Target, small ribosomal subunit protein bS20 from the Bacteroidota/Chlorobiota group: MPQHVSAEKRVRQTARRRARNRFNKVMMRNALKAVNTAATKDELAENIRQATRILDRLATKGLIHKNFAANRKSKMAHKLAAMAA

Starting nanobody: QVQLVESGGGLVQAGGSLRLSCAASGRTLSDYSVGWFRQAPGKEREFVAAITWNGSSTYYADSVKGRFTISRDNAKNTVYLQMNSLKPEDTAVYYCAATDLKNVPAIDDEFYKYWGQGTQVTVSS

Predicted starting complex, target first:
Amino acid sequence: MPQHVSAEKRVRQTARRRARNRFNKVMMRNALKAVNTAATKDELAENIRQATRILDRLATKGLIHKNFAANRKSKMAHKLAAMAA
Amino acid sequence: QVQLVESGGGLVQAGGSLRLSCAASGRTLSDYSVGWFRQAPGKEREFVAAITWNGSSTYYADSVKGRFTISRDNAKNTVYLQMNSLKPEDTAVYYCAATDLKNVPAIDDEFYKYWGQGTQVTVSS
């Protein structure tokens, strides 16, 4: 029989990790929304920098797939280039 | 470089209130989001609250939501944490931190570049 103390510790650690992952996904969604709503080139560029840093970190943590992060970064780069044109 | 100093910690009875301040020097906080973290003895540092550079967005840990309020006064280069209805479980060293992810209240400490030295909050039953 596993020890009760070990099982209780695992439950607390799992709950904290799930809550952290939920907050990180909300952070990513808000950063991507900020890119979509940027009104000026300078605002868009800054918002892309922030979203990229978040996407890269979350991909490294395994919370999002590397291909998802790469796809979003490519779309944001095209949006910035289209505004600068 | 931003230098952060927390103040306002102390001993308080359960049910009481404290207001923590995080004052910055060297650079203005108006370009930074600010977060509060806390660490109790023998536990990992945990997120408490965060506020974006202009105050438009705030996030709170579930354990403090409804009891704690984060605010900022950019003219005074200071961020506050109003802590009401304090519980013994709130006993910890409280740290403020700043990140150049200004539009997003980050909850992971790895996003924060600048950290204060901490202020002790002790809540007695």

The site is a largely helical surface of the target, where basic residues (R20, R49, R53, R57, K61) mix with nonpolar ones (F23, M27, I54, L58). No binding was measured: every structure and outcome here is a computed prediction.

Numbering runs sequentially along each chain, without an antibody scheme. Edited residues lie in the nanobody's CDR3 loop, and the partners named for them belong to the target. The current lead is the best design so far, initially the starting nanobody.

## Leucine at 102

K102 only grazes the target's E46 and Q50. Is K102→L tolerated without loss of predicted affinity?

No, the predicted loss is large, and the candidate has no reliable binding pose. Such faint original contacts do not explain so steep a fall.

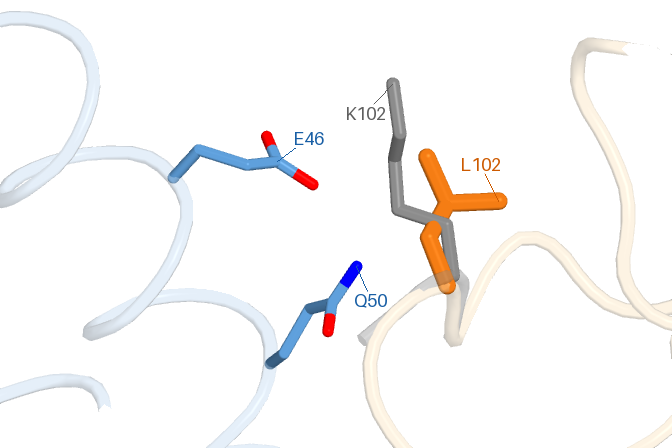
K102→L beside target E46 and Q50, with the old side chain gray, the new one orange and target residues blue. Dashes in these pictures mark polar contacts in a single prediction; only those that persist from model to model count as bonds in the text.

## Moving a charge

D100 forms salt bridges with R49 and R53 and a backbone hydrogen bond to R49, while N103 hydrogen-bonds to N47. Would D100→N/N103→D be expected to bind less well than the current lead?

Yes, far less well, with no dependable pose. Neutral asparagine cannot keep the salt bridges, and an acid at 103 may be no substitute, though either edit could be responsible.

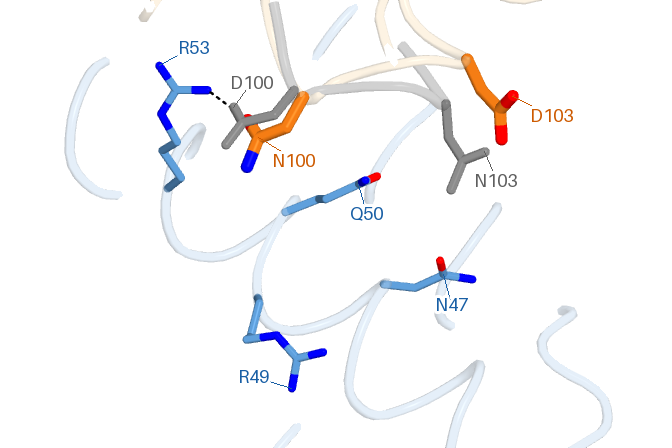
D100→N/N103→D with target N47, R49, Q50 and R53.

## Asparagines at 101 and 104

L101 packs against Q50, R53 and I54, and V104 against M27. Does L101→N/V104→N hurt predicted binding?

Yes, badly, and the model cannot place the nanobody with confidence. Polar amides probably suit the nonpolar M27 and I54 poorly, but the two effects cannot be separated.

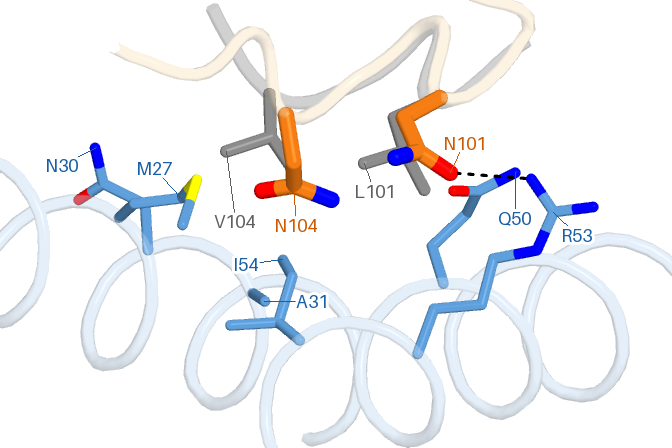
L101→N/V104→N with target M27, N30, A31, Q50, R53 and I54.

## Valine at 111

F111 rests on M27, I54 and R57, and its backbone hydrogen-bonds to R53. Can the current lead take F111→V without losing predicted affinity?

No, predicted affinity drops sharply and the pose becomes uncertain. Valine is hydrophobic too, but probably too short to span the surface the ring covers.

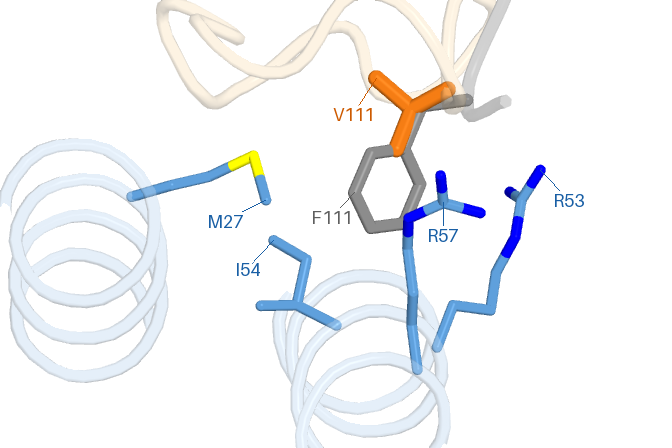
F111→V with target M27, R53, I54 and R57.

## Proline at 99, arginine at 102

T99 just brushes R53, as K102 does E46 and Q50. Would T99→P/K102→R bind less well in the model?

Yes, less well, and no convincing pose emerges. Proline might constrain the loop, or arginine might fit poorly near a basic surface; the old contacts do not settle it.

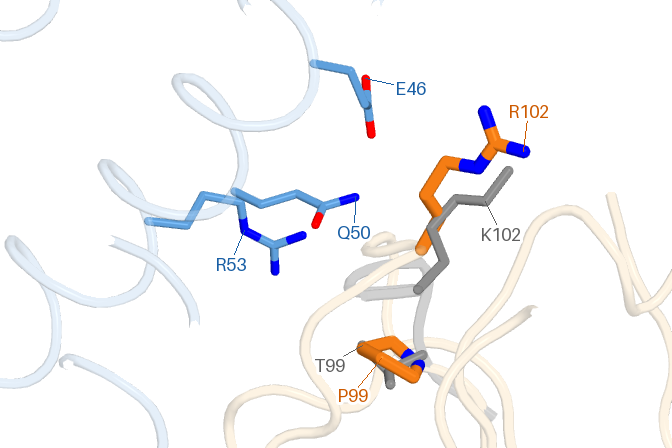
T99→P/K102→R with target E46, Q50 and R53.

## Glutamine at 101

L101 lies against Q50, R53 and I54. Is L101→Q, on its own, predicted to harm binding?

Yes, severely, leaving no trustworthy pose. Glutamine is close to leucine in size, so its polarity is the likely problem beside I54 and the aliphatic stems of Q50 and R53.

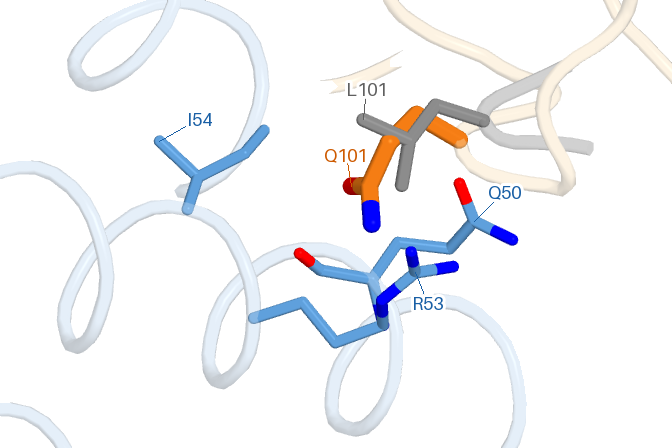
L101→Q with target Q50, R53 and I54.

## Tyrosine at 101

L101→Y offers the same patch of Q50, R53 and I54 an aromatic ring. Is it tolerated without a predicted loss?

No, predicted affinity falls, though less than with glutamine, and the pose is again unreliable. The ring may supply some nonpolar surface while being too bulky for leucine's place.

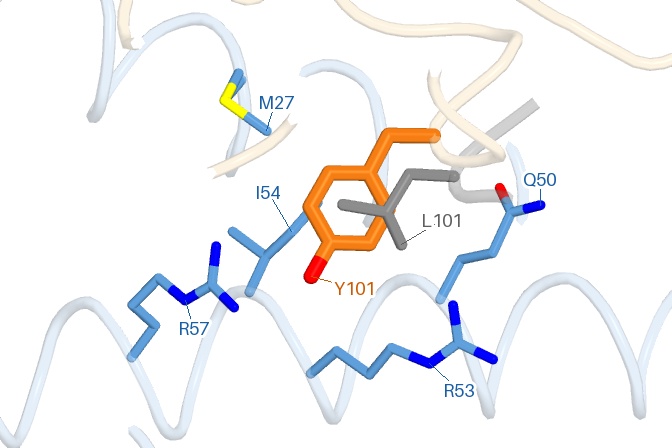
L101→Y with target M27, Q50, R53, I54 and R57.

## Isoleucine at 105

P105 makes only glancing contact with M27. Would P105→I be expected to bind less well than the current lead?

No, it is predicted to bind better and becomes the current lead. I105 packs against F23, which plausibly outweighs the loss of F111's backbone hydrogen bond to R53 in this model.

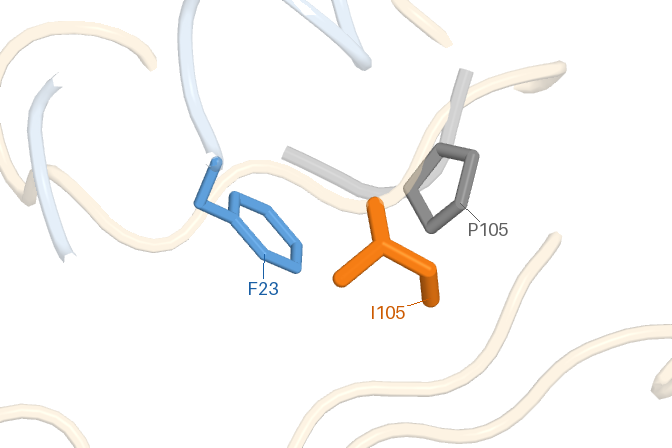
P105→I with target F23.

## Glycine at 102

K102 now barely reaches Q50. Does removing its side chain with K102→G hurt predicted binding?

No, it helps, and the edit is kept. The G102 backbone hydrogen-bonds to Q50. Neighboring N103 packs on Q50, bonds to it through the backbone and regains its hydrogen bond to N47. Glycine's flexibility probably lets the loop settle closer, which would also fit leucine's poor showing here.

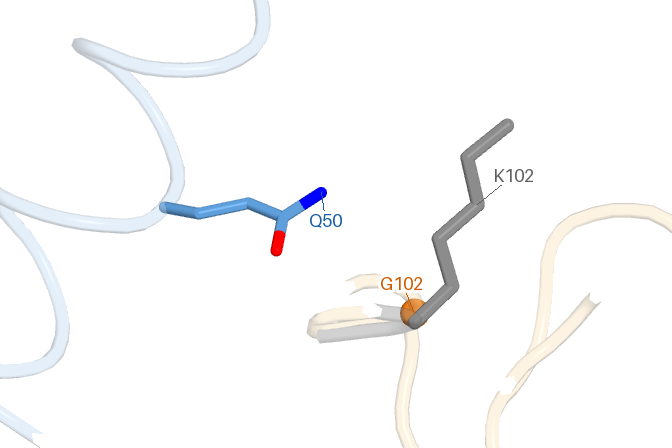
K102→G with target Q50.

## Lysine at 111

In the current lead, F111 packs on M27 and R57 and again has its backbone hydrogen bond to R53. Does predicted affinity survive F111→K?

No, it falls steeply, and no credible pose remains. Lysine gives up the ring and brings positive charge near R53 and R57. Together with the valine result, this suggests a need for broad nonpolar surface.

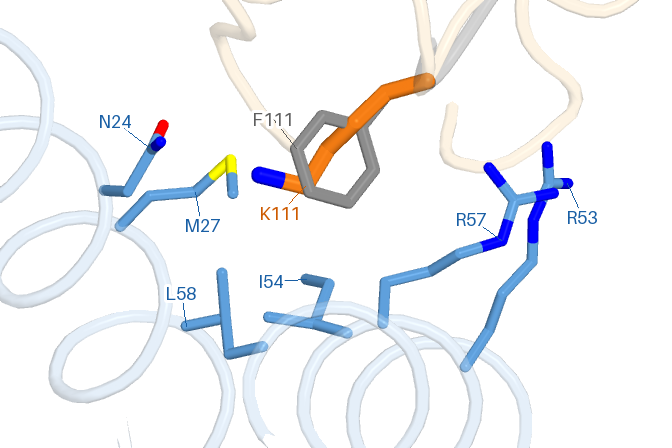
F111→K laid onto the current lead's pose, with target N24, M27, R53, I54, R57 and L58.

## Leucine at 102, histidine at 103

G102 and N103 both make backbone hydrogen bonds to Q50; N103 also packs against it and hydrogen-bonds to N47. Would G102→L/N103→H be the weaker binder in the model?

Yes, it is predicted to be weaker. L102 keeps the backbone bond, but H103 trades asparagine's contacts for packing on A34. V104 shifts from I54 toward N30 and A31, and D100's backbone bond moves from R49 to Q50. The loop seems to sit less well, through either edit or both.

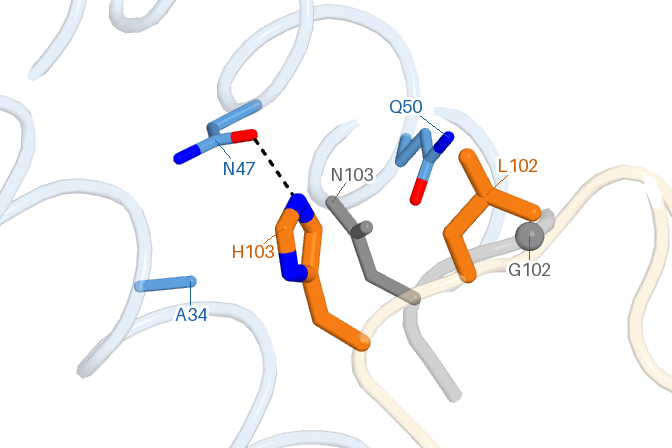
G102→L/N103→H with target A34, N47 and Q50.

## Arginine at 105

I105 leans on F23. Does I105→R damage predicted binding?

Yes, heavily, and the model finds no secure pose. Arginine can stack on aromatic rings, but here a compact hydrophobe seems preferable to a long cation approaching an already basic protein.

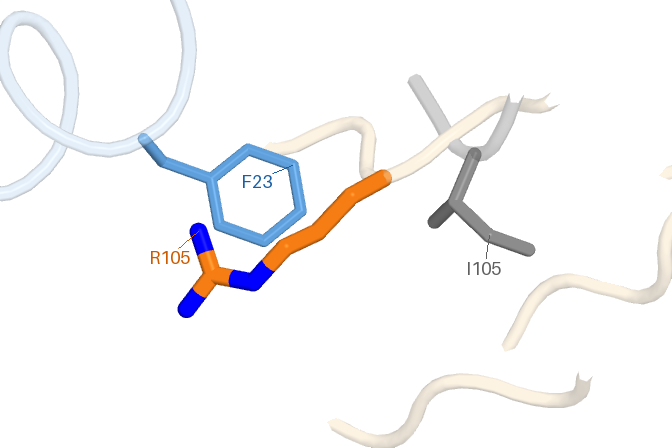
I105→R laid onto the current lead's pose, with target F23.

## Isoleucine at 101, phenylalanine at 110

L101 packs on Q50, R53 and I54, while E110 has a salt bridge with K61 and a backbone hydrogen bond to R57. Is L101→I/E110→F tolerated at no predicted cost?

No, predicted affinity declines. I101 contacts R53, I54 and R57 but leaves Q50, and F110 packs on R57 and K61. D100 abandons R49 for R53 and R57, and F111 loses its backbone bond to R53. That rearrangement may be the cost, but neither edit is tested alone.

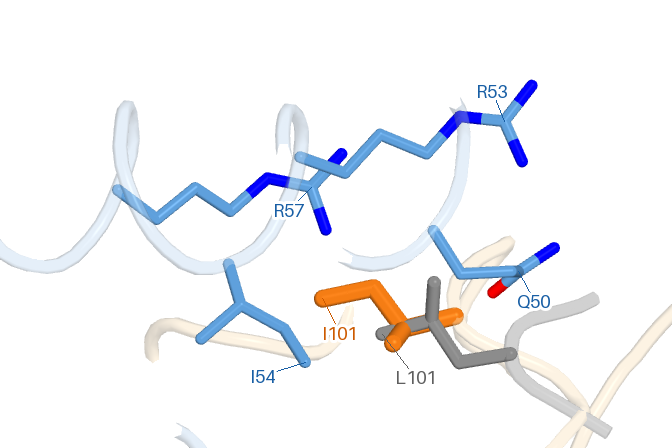
L101→I with target Q50, R53, I54 and R57.

## Serine at 101, proline at 107

L101 covers Q50, R53 and I54, and I107 covers R20 and F23. Would L101→S/I107→P be expected to bind less well?

Yes, much less well, without a reliable pose. Small, polar serine probably forfeits leucine's packing, in line with the other edits at 101, and proline may add a penalty of its own.

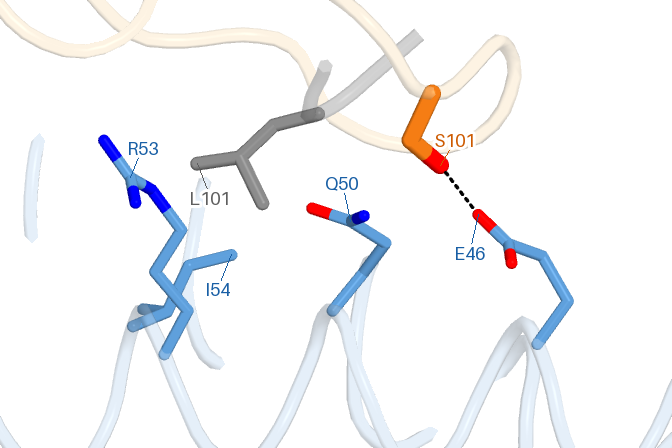
L101→S with target E46, Q50, R53 and I54.

## Tyrosine at 104, glutamate at 108

V104 touches M27 and I54. D108 packs on R20, forms salt bridges with R20 and K61, and hydrogen-bonds to N24. Does V104→Y/D108→E set predicted binding back?

No, it improves it, and both edits enter the current lead. Y104 keeps valine's partners and reaches N30, A31 and Q50, while E108 repeats aspartate's contacts. N103 loses its bond to N47. The wider packing is the likelier source of the gain, though no candidate isolates it.

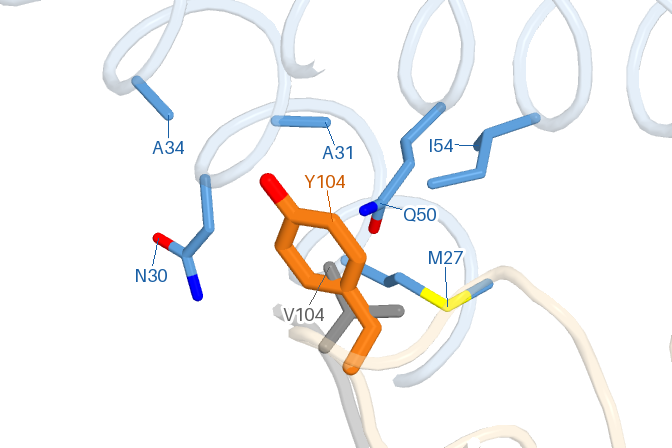
V104→Y with target M27, N30, A31, A34, Q50 and I54.

## Asparagine at 104, glutamate at 107

Y104 spreads over M27, N30, A31, Q50 and I54, and I107 sits against R20 and F23. Is predicted affinity preserved with Y104→N/I107→E?

No, the predicted loss is large and the pose doubtful. Glutamate might seem a match for R20, but both edits replace packing groups with polar ones, and either could account for the result.

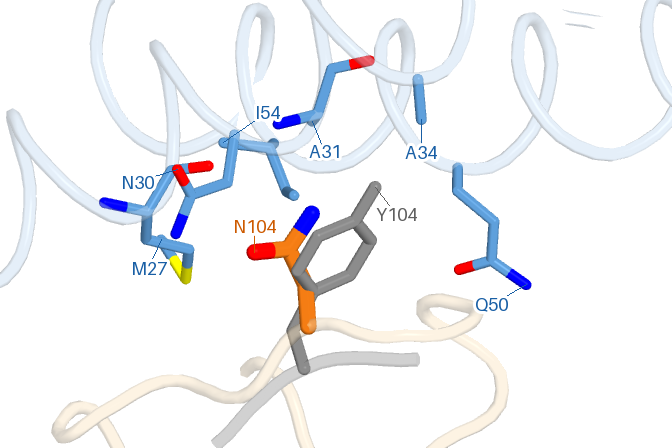
Y104→N with target M27, N30, A31, A34, Q50 and I54.

## Phenylalanine at 110, aspartate at 113

E110 packs against K61, forms a salt bridge with it and makes a backbone hydrogen bond to R57. K113 sits near the like-charged R53. Would E110→F/K113→D bind less well in the model?

No, it is predicted to bind better, and both edits are kept. D113 replaces a likely repulsion with salt bridges to R53 and R57. F110 retains the backbone bond and packs on R57, L58, K61 and L63. F111 adds contacts with I54 and L58, while E108 packs on N24 but loses its salt bridge to K61. E110→F has now appeared in both a loss and a gain, so its own contribution remains unknown.

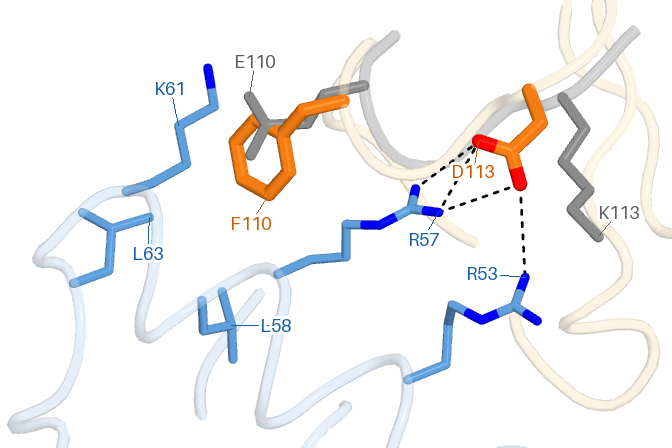
E110→F/K113→D with target R53, R57, L58, K61 and L63.

## The design and the target's preferences

The best design overall carries K102→G/V104→Y/P105→I/D108→E/E110→F/K113→D. It is predicted to bind far better than the starting nanobody, with a confidently modelled interface.

Final sequence: QVQLVESGGGLVQAGGSLRLSCAASGRTLSDYSVGWFRQAPGKEREFVAAITWNGSSTYYADSVKGRFTISRDNAKNTVYLQMNSLKPEDTAVYYCAATDLGNYIAIEDFFYDYWGQGTQVTVSS

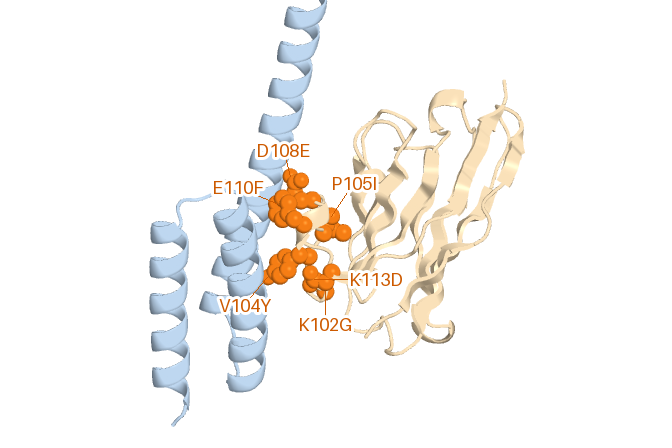
The whole final complex, with the target pale blue, the nanobody pale orange and side chains that differ from the start as orange spheres.

The predictions favor a CDR3 that combines nonpolar packing with well-placed acids. Single edits give the firmest support to leucine at 101 against the target's I54, phenylalanine at 111 over M27 and I54, isoleucine at 105 against F23, and glycine at 102 beside Q50.

Paired edits support, less directly, aromatic rings at 104 and 110, isoleucine at 107 and asparagine at 103. They also point to acids at 100, facing the target's R49 and R53, and at 113, facing R53 and R57. At 108, either acid pairs with R20.

The predictions argue against polar or oversized side chains at 101, a bulky residue at 102, a small one at 111 and positive charge at 105 or 111. Even on this basic target, they favor keeping nonpolar side chains wherever the loop meets F23, M27 and I54.